Side-chain changes in a minibinder against a nucleotidyltransferase domain protein

The surface covered by the binder was a mostly helical stretch near the C-terminus of the target, a polymerase beta nucleotidyltransferase domain-containing protein from Actinomycetota. Along it, nonpolar side chains lay interspersed with arginines and glutamates. All effects on binding described here were predicted by a structural model, as were the structures, and none was measured at the bench.

Target sequence: MTGVEPDLDPVFAAHDVAVAYLFGSRADGTARPDSDHDVAVLFAGAPSPVATELLAGDLAALLGTGVDVVDLARAGLELRGRVAESGRLLYSADEVARVRFEVDARMRWIEFRPVLEETTRSFLARVAREGLR

Starting binder, 92 residues: MSMYEKFLEGVKETLKGFAQALKEIEEEVGDILPEALKVAYDKVRERVEERRELAQEAIKKVESSNGGNKELLKYLKEADDLARDFLEETFN

Computed backbone of the complex, before any changes:
Amino acid sequence: MTGVEPDLDPVFAAHDVAVAYLFGSRADGTARPDSDHDVAVLFAGAPSPVATELLAGDLAALLGTGVDVVDLARAGLELRGRVAESGRLLYSADEVARVRFEVDARMRWIEFRPVLEETTRSFLARVAREGLR
Amino acid sequence: MSMYEKFLEGVKETLKGFAQALKEIEEEVGDILPEALKVAYDKVRERVEERRELAQEAIKKVESSNGGNKELLKYLKEADDLARDFLEETFN
Repeated sequence: MTGVEPDLDPVFAAHDVAVAYLFGSRADGTARPDSDHDVAVLFAGAPSPVATELLAGDLAALLGTGVDVVDLARAGLELRGRVAESGRLLYSADEVARVRFEVDARMRWIEFRPVLEETTRSFLARVAREGLR
Repeated sequence: MSMYEKFLEGVKETLKGFAQALKEIEEEVGDILPEALKVAYDKVRERVEERRELAQEAIKKVESSNGGNKELLKYLKEADDLARDFLEETFN
């Protein structure tokens, strides 16, 4: 909507965020102007049970849209991998943590991606354990 | 495509994926922090080494069986060779 994006860094810093990404329709260019923002985060420490909800509220106040916040430490492999591959970086206070997350999430997603990859790791493990004939 | 051929194609695709992920991460951060890039390479090396251990255990198990499956052994050894070659090409 506006031609000027607000500075989100102070909000991420206040919430002890180590790394944040935009994902979903706003990251892939399919969003309408009033679409929600989908934000994925790694917290620096152990967040409270309501940390994502509180962060979402503060971000929504600045962005003027609804905001959904996902804690990447609790997300599934597919979302973690998609964020690592194609998420738009919004904030980083810890570049080592960022790279560690991105490489781990990508490798696990590569290995998990459809049936074939899960089958090859499971196959190796089974043969190593059982000696398949 | 046989189950063994699908297995080997999966290994090839996984190693290609790892190589591409390293390339993309290097493009993102390679100018900024050598330490961060080292983390990425170390994690990939560790994961590929784990896959080699699994392959080598599987080879050993199949070789020790009375009716040893020569076709399976061929594909397992080829998978281990691919992982070895990946490590040599990527890490010297």

The binder had three helices. The first two ran along the site, and the loop joining them lay at one end, near target Glu95 and Val99. In the middle, binder Phe18 rested on target Met107, Ile110 and Glu111, flanked by salt bridges to target Arg106 and Glu111. At the other end, all three helices met the target segment from Phe123 to Leu132. Each variant carried one mutation and was compared with the template, meaning the best design up to that point.

The K6E variant ranked lower than the starting template. Neither the lysine nor the glutamate at this position in helix 1 made lasting contact with the target, so the contacts did not explain the result. Reversing the charge may have altered electrostatics within the binder or at longer range.

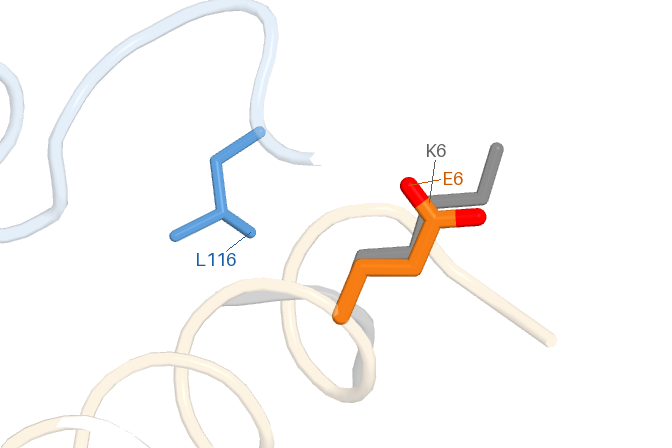
K6E near target Leu116, with the old side chain in gray, the new one in orange and the target in blue, as in all close-ups. Only one of the repeated predictions is pictured each time, with dashes for its possible hydrogen bonds; the text goes by what most predictions agree on, which may be fewer bonds.

L76F underperformed by a wide margin in silico. Binder Leu76, in helix 3, had only grazed target Leu124 and Val127, and with phenylalanine there the binder could not be placed reliably on the target. The larger, rigid ring may have disturbed the packing among the binder's own helices.

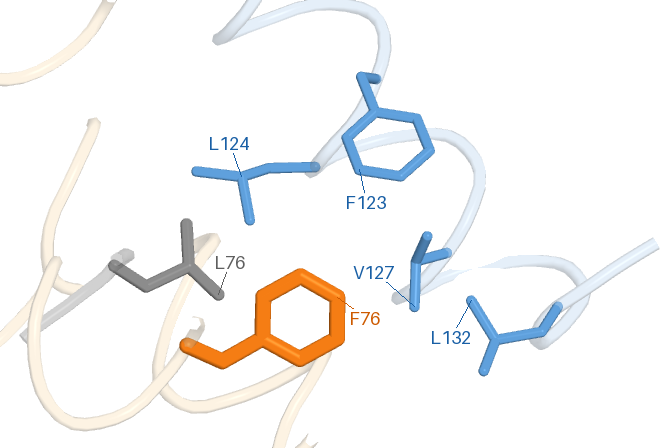
L76F with target Phe123, Leu124, Val127 and Leu132.

L72F, one turn away in the same helix, ranked lower. Binder Leu72 had lain against target Phe123 and Leu132. The phenylalanine kept those partners and reached target Val127, while binder Val62 came against target Leu132. Added contact thus brought no benefit, perhaps because the ring fitted this nonpolar patch less comfortably than an aliphatic side chain.

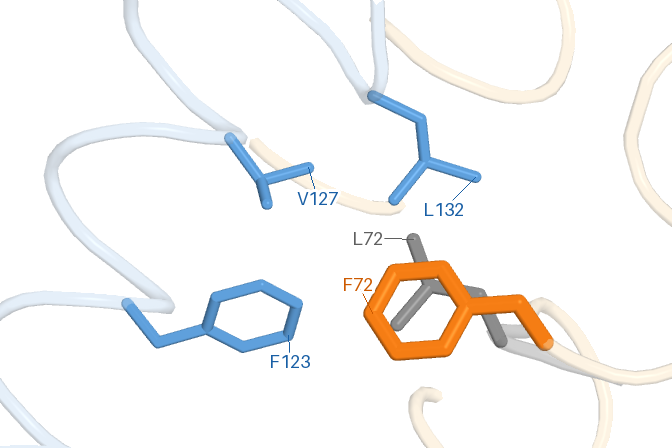
L72F beside target Phe123, Val127 and Leu132.

With F18Y in helix 1, the design underperformed in silico. Phenylalanine had spanned target Met107, Ile110 and Glu111, whereas tyrosine retained only Ile110. The two residues differ by a hydroxyl group, which is costly to bury without a hydrogen-bond partner and may have pushed the ring out of position.

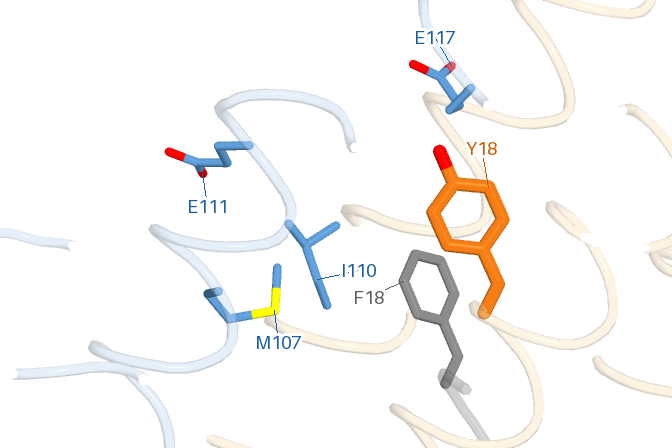
F18Y with target Met107, Ile110, Glu111 and Glu117.

The loop mutation N66D ranked below the template. Binder residue 66 had no persistent target partner in either form. Elsewhere, binder Ile25 and Ala40 gained contact with target Met107, which offered no evident reason for the decline.

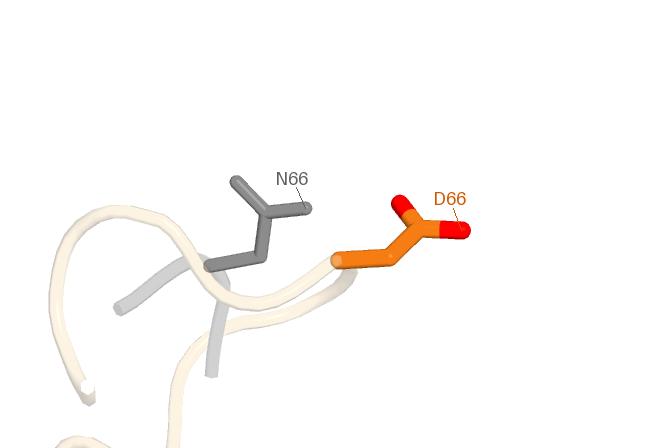
N66D in a binder loop, with no target residue near enough to be drawn.

A58I ranked far lower. Binder Ala58, in helix 2, had sat against target Val127 and Ala128, and the isoleucine variant yielded no trustworthy model of the complex. Alanine allows helices to approach closely, so a plausible reading was that the bulky, branched replacement had no room.

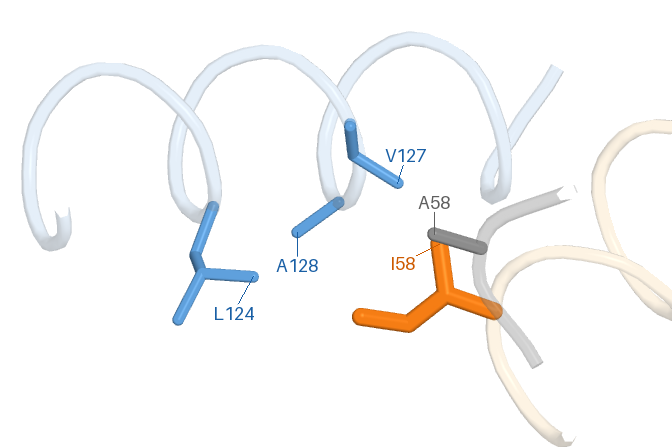
A58I facing target Leu124, Val127 and Ala128.

The helix 1 variant T14L underperformed in silico. Threonine and leucine both lay against target Glu117, and binder Met3 picked up contacts with target Phe123 and Leu132. A small polar residue may have been the better neighbor for a carboxylate, although the contacts did not settle the matter.

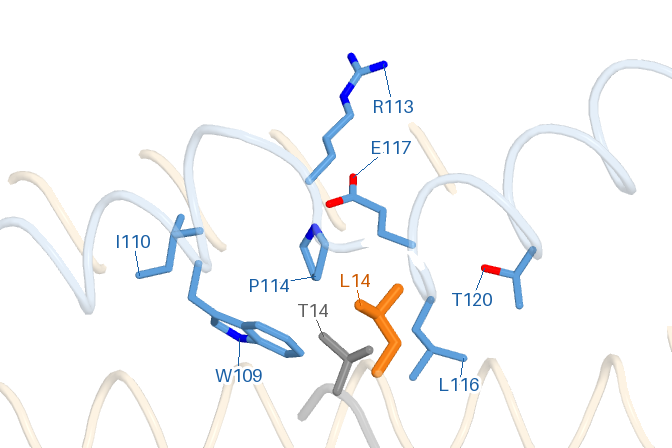
T14L among target residues including Ile110, Arg113, Glu117 and Thr120.

K43W, in helix 2, ranked lower than the template. Tryptophan touched the same target residues as lysine had, namely Val103, Asp104 and Met107. New contacts formed elsewhere, from binder Tyr4 to target Leu132 and from binder Glu50 to target Arg121. The broad indole ring may have been an awkward fit, adding bulk without finding a new partner of its own.

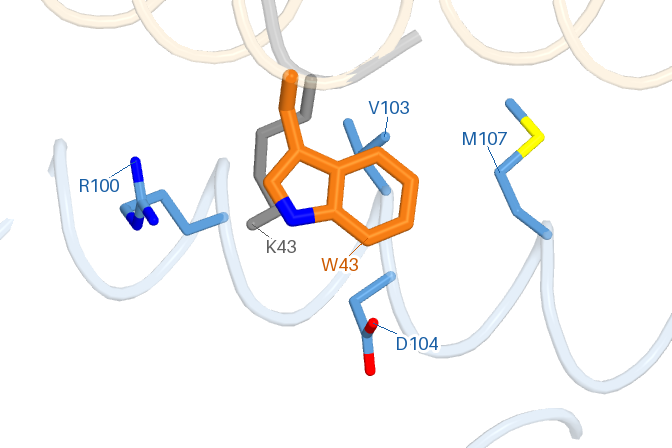
K43W with target Arg100, Val103, Asp104 and Met107.

E57M underperformed severely in silico. Binder Glu57, in helix 2, had made only glancing contact with target Ala128, yet the methionine variant had no dependable predicted placement. So marginal a contact could not account for a change of this size.

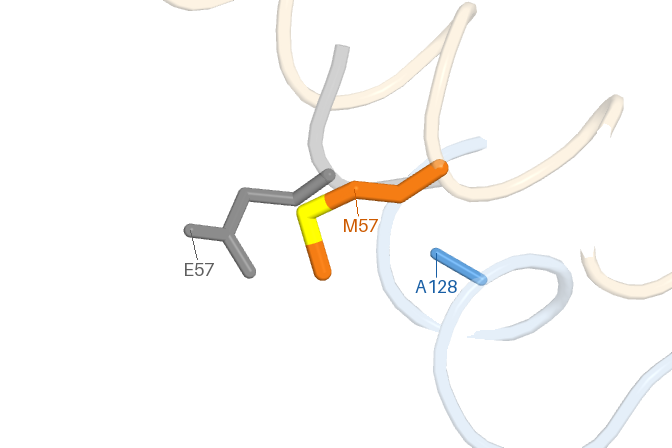
E57M next to target Ala128.

K43L outperformed the starting design in silico and became the template. Where lysine had lain across target Val103, Asp104 and Met107, leucine settled on Val103 and Arg100. In addition, binder Thr14 met target Ile110 and binder Arg47 met target Arg121. Leucine probably suited the valine and the hydrocarbon portion of Arg100. Taken with K43W, the result suggested that nonpolar character alone was insufficient here, and that size and shape also mattered.

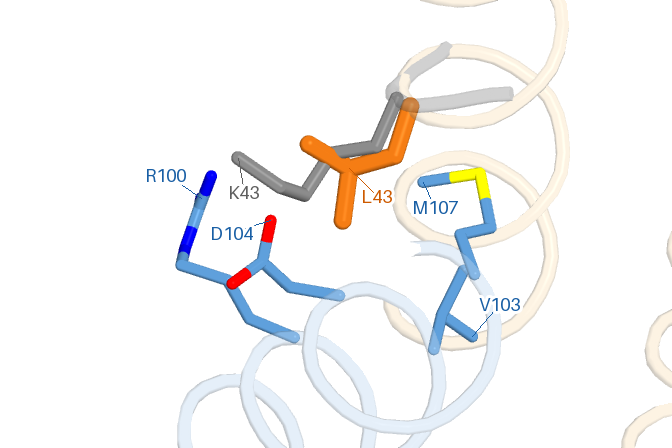
K43L with target Arg100, Val103, Asp104 and Met107.

Added to the K43L template, E24D ranked higher and was carried forward. Binder Glu24, in helix 1, had formed a salt bridge with target Arg106. Aspartate preserved the bridge and also lay directly against the arginine. Being one methylene shorter, it may have made the same charge pair while giving up less conformational freedom.

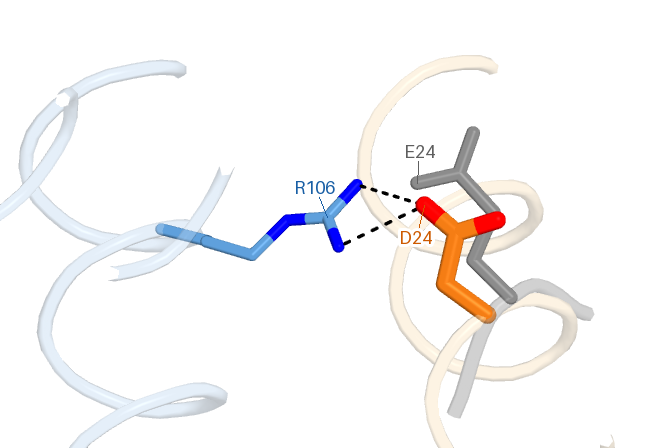
E24D beside target Arg106.

F18Q ranked far below the template, which now held K43L and E24D. Glutamine kept contact with target Met107 but lost Ile110 and Glu111. Packing was also lost between binder Asp24 and target Arg106, and between binder Arg47 and target Glu111. Tyrosine had added polarity to the ring at this position, and glutamine removed the ring altogether. Both results pointed to a preference for a broad, nonpolar side chain at the center of the interface.

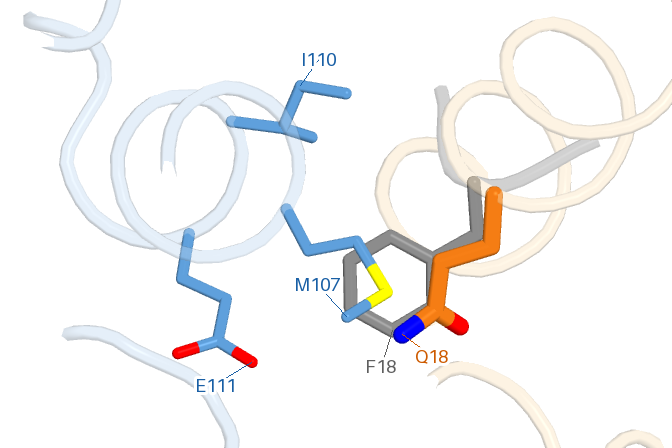
F18Q with target Met107, Ile110 and Glu111.

L72I ranked about level with the template and was not adopted. Isoleucine exchanged the leucine's target partners, Phe123 and Leu132, for Arg126, Val127 and Glu130. Meanwhile binder Met3 reached target Ser122 and Phe123, binder Tyr4 also met Phe123, and binder Asp24 lost its packing against target Arg106. This end of the interface seemed able to rearrange around either aliphatic residue, with helix 1 covering some of the vacated surface.

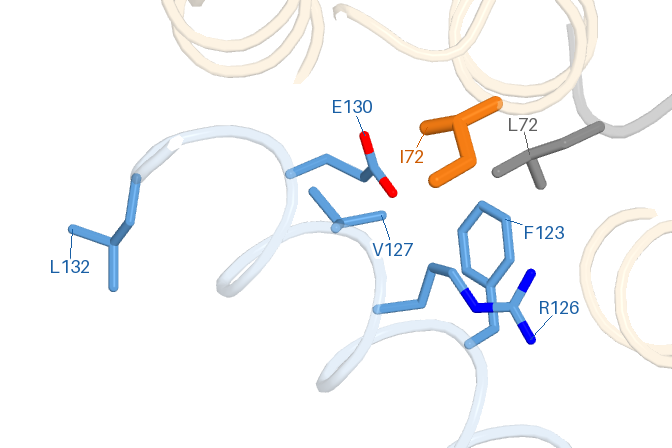
L72I among target Phe123, Arg126, Val127, Glu130 and Leu132.

L33S, in the loop between helices 1 and 2, outperformed the template in silico. Leucine had merely rested against target Glu95, whereas serine formed hydrogen bonds to it, including through the backbone. Binder Ala36 also came against Glu95. Around target Arg106, binder Ile25 gained packing as Asp24 lost it, and binder Glu28 made a salt bridge there in place of one to target Arg98. The likely benefit was that a charged target residue now had a small polar partner in place of a hydrocarbon. The mutation joined K43L and E24D in the template.

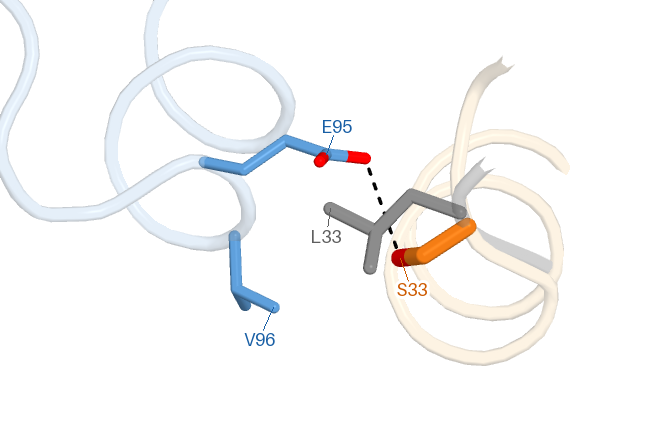
L33S beside target Glu95 and Val96.

Against this template, R47N ranked lower. Binder Arg47, in helix 2, had touched target Met107, Glu111 and Arg121 and formed a salt bridge with Glu111. Asparagine kept the Met107 contact and offered Glu111 a neutral hydrogen bond. The mutation also removed a positive charge from the vicinity of target Arg108 and Arg121, but any relief of repulsion apparently counted for less than the arginine's reach and charge pairing.

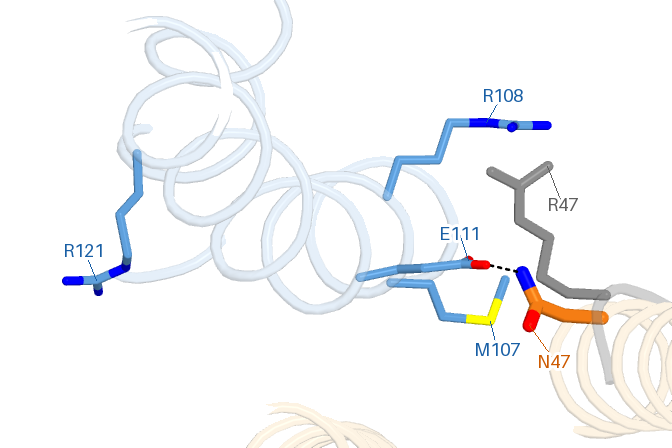
R47N with target Met107, Arg108, Glu111 and Arg121.

R47W, at the same position, underperformed greatly in silico. Tryptophan retained only target Met107, leaving no interaction with Glu111. The changes spread to helix 1, where binder Phe18 lost target Ile110 and Glu111 and binder Phe7 lost target Thr120. Binder Lys6 and Glu50 gained packing on target Val115 and Arg121, respectively, but binder Arg51 also drew near the like charge of Arg121. Beyond removing a salt bridge, the large ring appeared to have unseated the central packing.

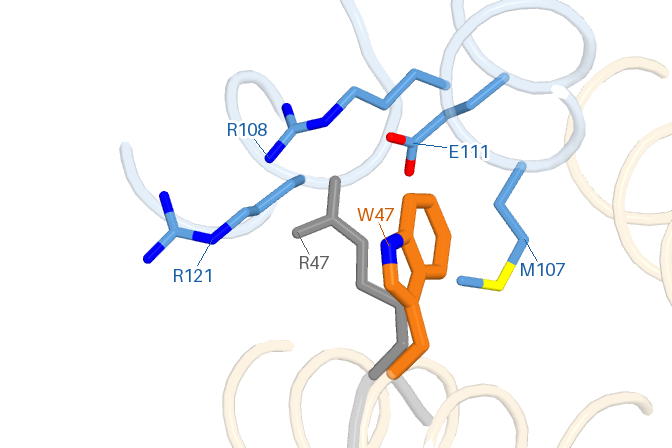
R47W with target Met107, Arg108, Glu111 and Arg121.

E50I left the ranking essentially unchanged, and the template was retained. Binder Glu50, in helix 2, had formed a salt bridge with target Arg121, while isoleucine found no regular partner. Binder Phe7 lost target Thr120 and Leu124, and binder Leu54 also lost Leu124. In exchange, binder Met3 met target Ser122, binder Leu72 met target Val127, and binder Ser65 hydrogen-bonded to the backbone of target Glu130. Either the bridge contributed little or these shifts made up for its loss.

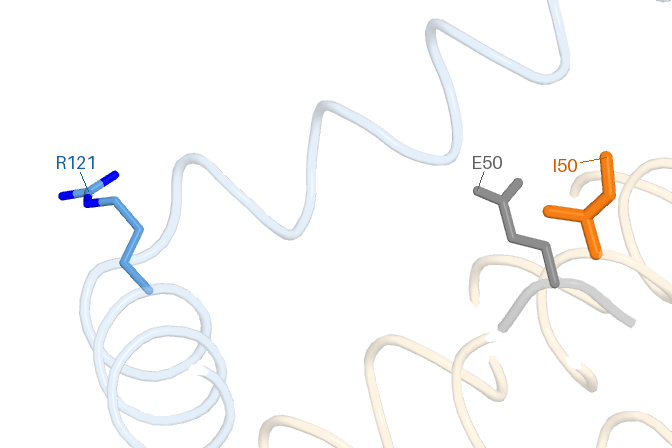
E50I near target Arg121.

The E57N variant performed on a par with the template in silico and was not carried forward. The faint contact with target Ala128 disappeared, as did those of binder Phe7, Leu54 and Ala58 with target Thr120, Leu124 and Val127, respectively. Since neutral asparagine was tolerated, loss of charge alone was unlikely to explain the E57M result. The position may simply have favored a polar residue, though the two mutations were made on different templates.

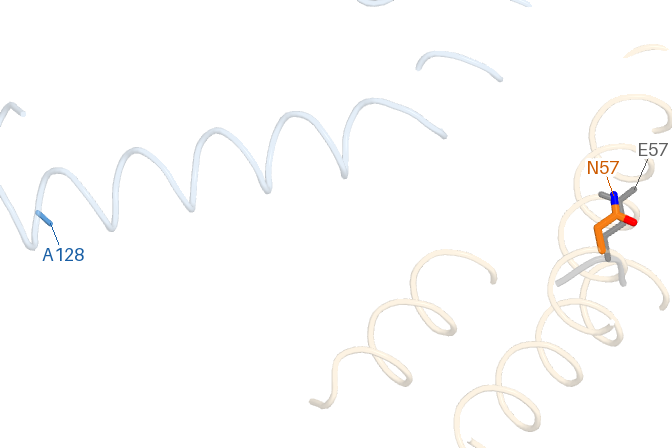
E57N next to target Ala128.

I32S ranked lower than the template. Binder Ile32, in the loop after helix 1, had covered target Val99, and serine made no sustained contact there. Binder Phe7 lost target Thr120 and Leu124, packing on target Arg106 passed from binder Ile25 to Asp24, and binder Glu28 regained its bridge to target Arg98. Serine thus had opposite effects at adjacent loop positions, probably because residue 33 faced a carboxylate that could accept hydrogen bonds, while residue 32 faced a valine side chain that could not.

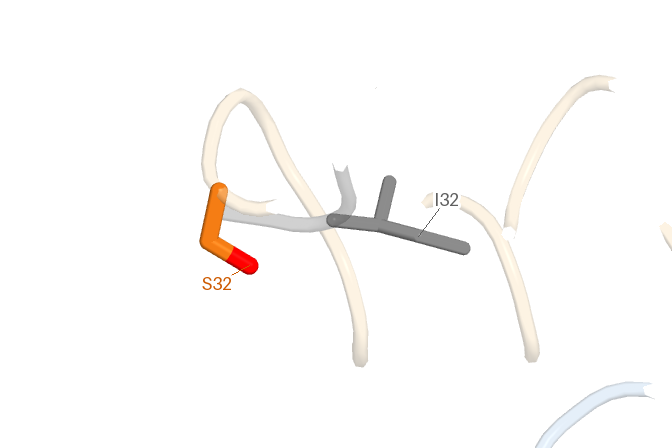
I32S, with the old binder laid onto the new pose and no target residue near enough to be drawn.

The best design overall combined K43L, E24D and L33S. It ranked far higher than the starting binder, and its interface was predicted with confidence.

Final binder sequence: MSMYEKFLEGVKETLKGFAQALKDIEEEVGDISPEALKVAYDLVRERVEERRELAQEAIKKVESSNGGNKELLKYLKEADDLARDFLEETFN

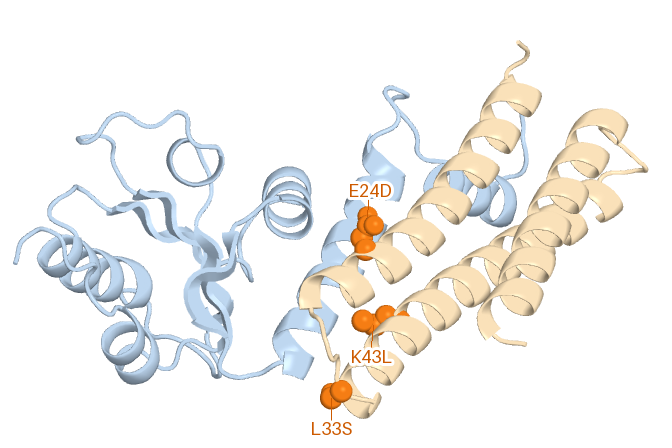
The whole final complex, with the target in pale blue, the binder in pale orange and the side chains that differ from the start as orange spheres.

For this target, the predictions favored closely fitted nonpolar side chains bordered by well-placed polar ones. At the center, they favored phenylalanine at binder position 18 against target Met107, Ile110 and Glu111, leucine at 43 against target Arg100 and Val103, arginine at 47 paired with target Glu111, and aspartate at 24 paired with target Arg106. The binder's loop did best with nonpolar Ile32 over target Val99 and hydrogen-bonding Ser33 beside target Glu95. At the opposite end, the preference was for small Ala58 against target Val127 and Ala128, with leucine or isoleucine at binder position 72 and leucine at 76. Binder Phe7, Ile25, Arg51 and Leu54 also formed part of the modelled interface, but were never varied.

The predictions disfavored added bulk at binder positions 58, 72 and 76, tryptophan at 43 or 47, greater polarity at 18 or 32, and loss of the salt bridge at 47. They also went against leucine at 14, methionine at 57 and new negative charges at 6 and 66, for reasons the contacts left unclear. Several lower-ranked variants gained contacts, so the better guide to predicted binding was how well each side chain matched the size and chemistry of the surface opposite it.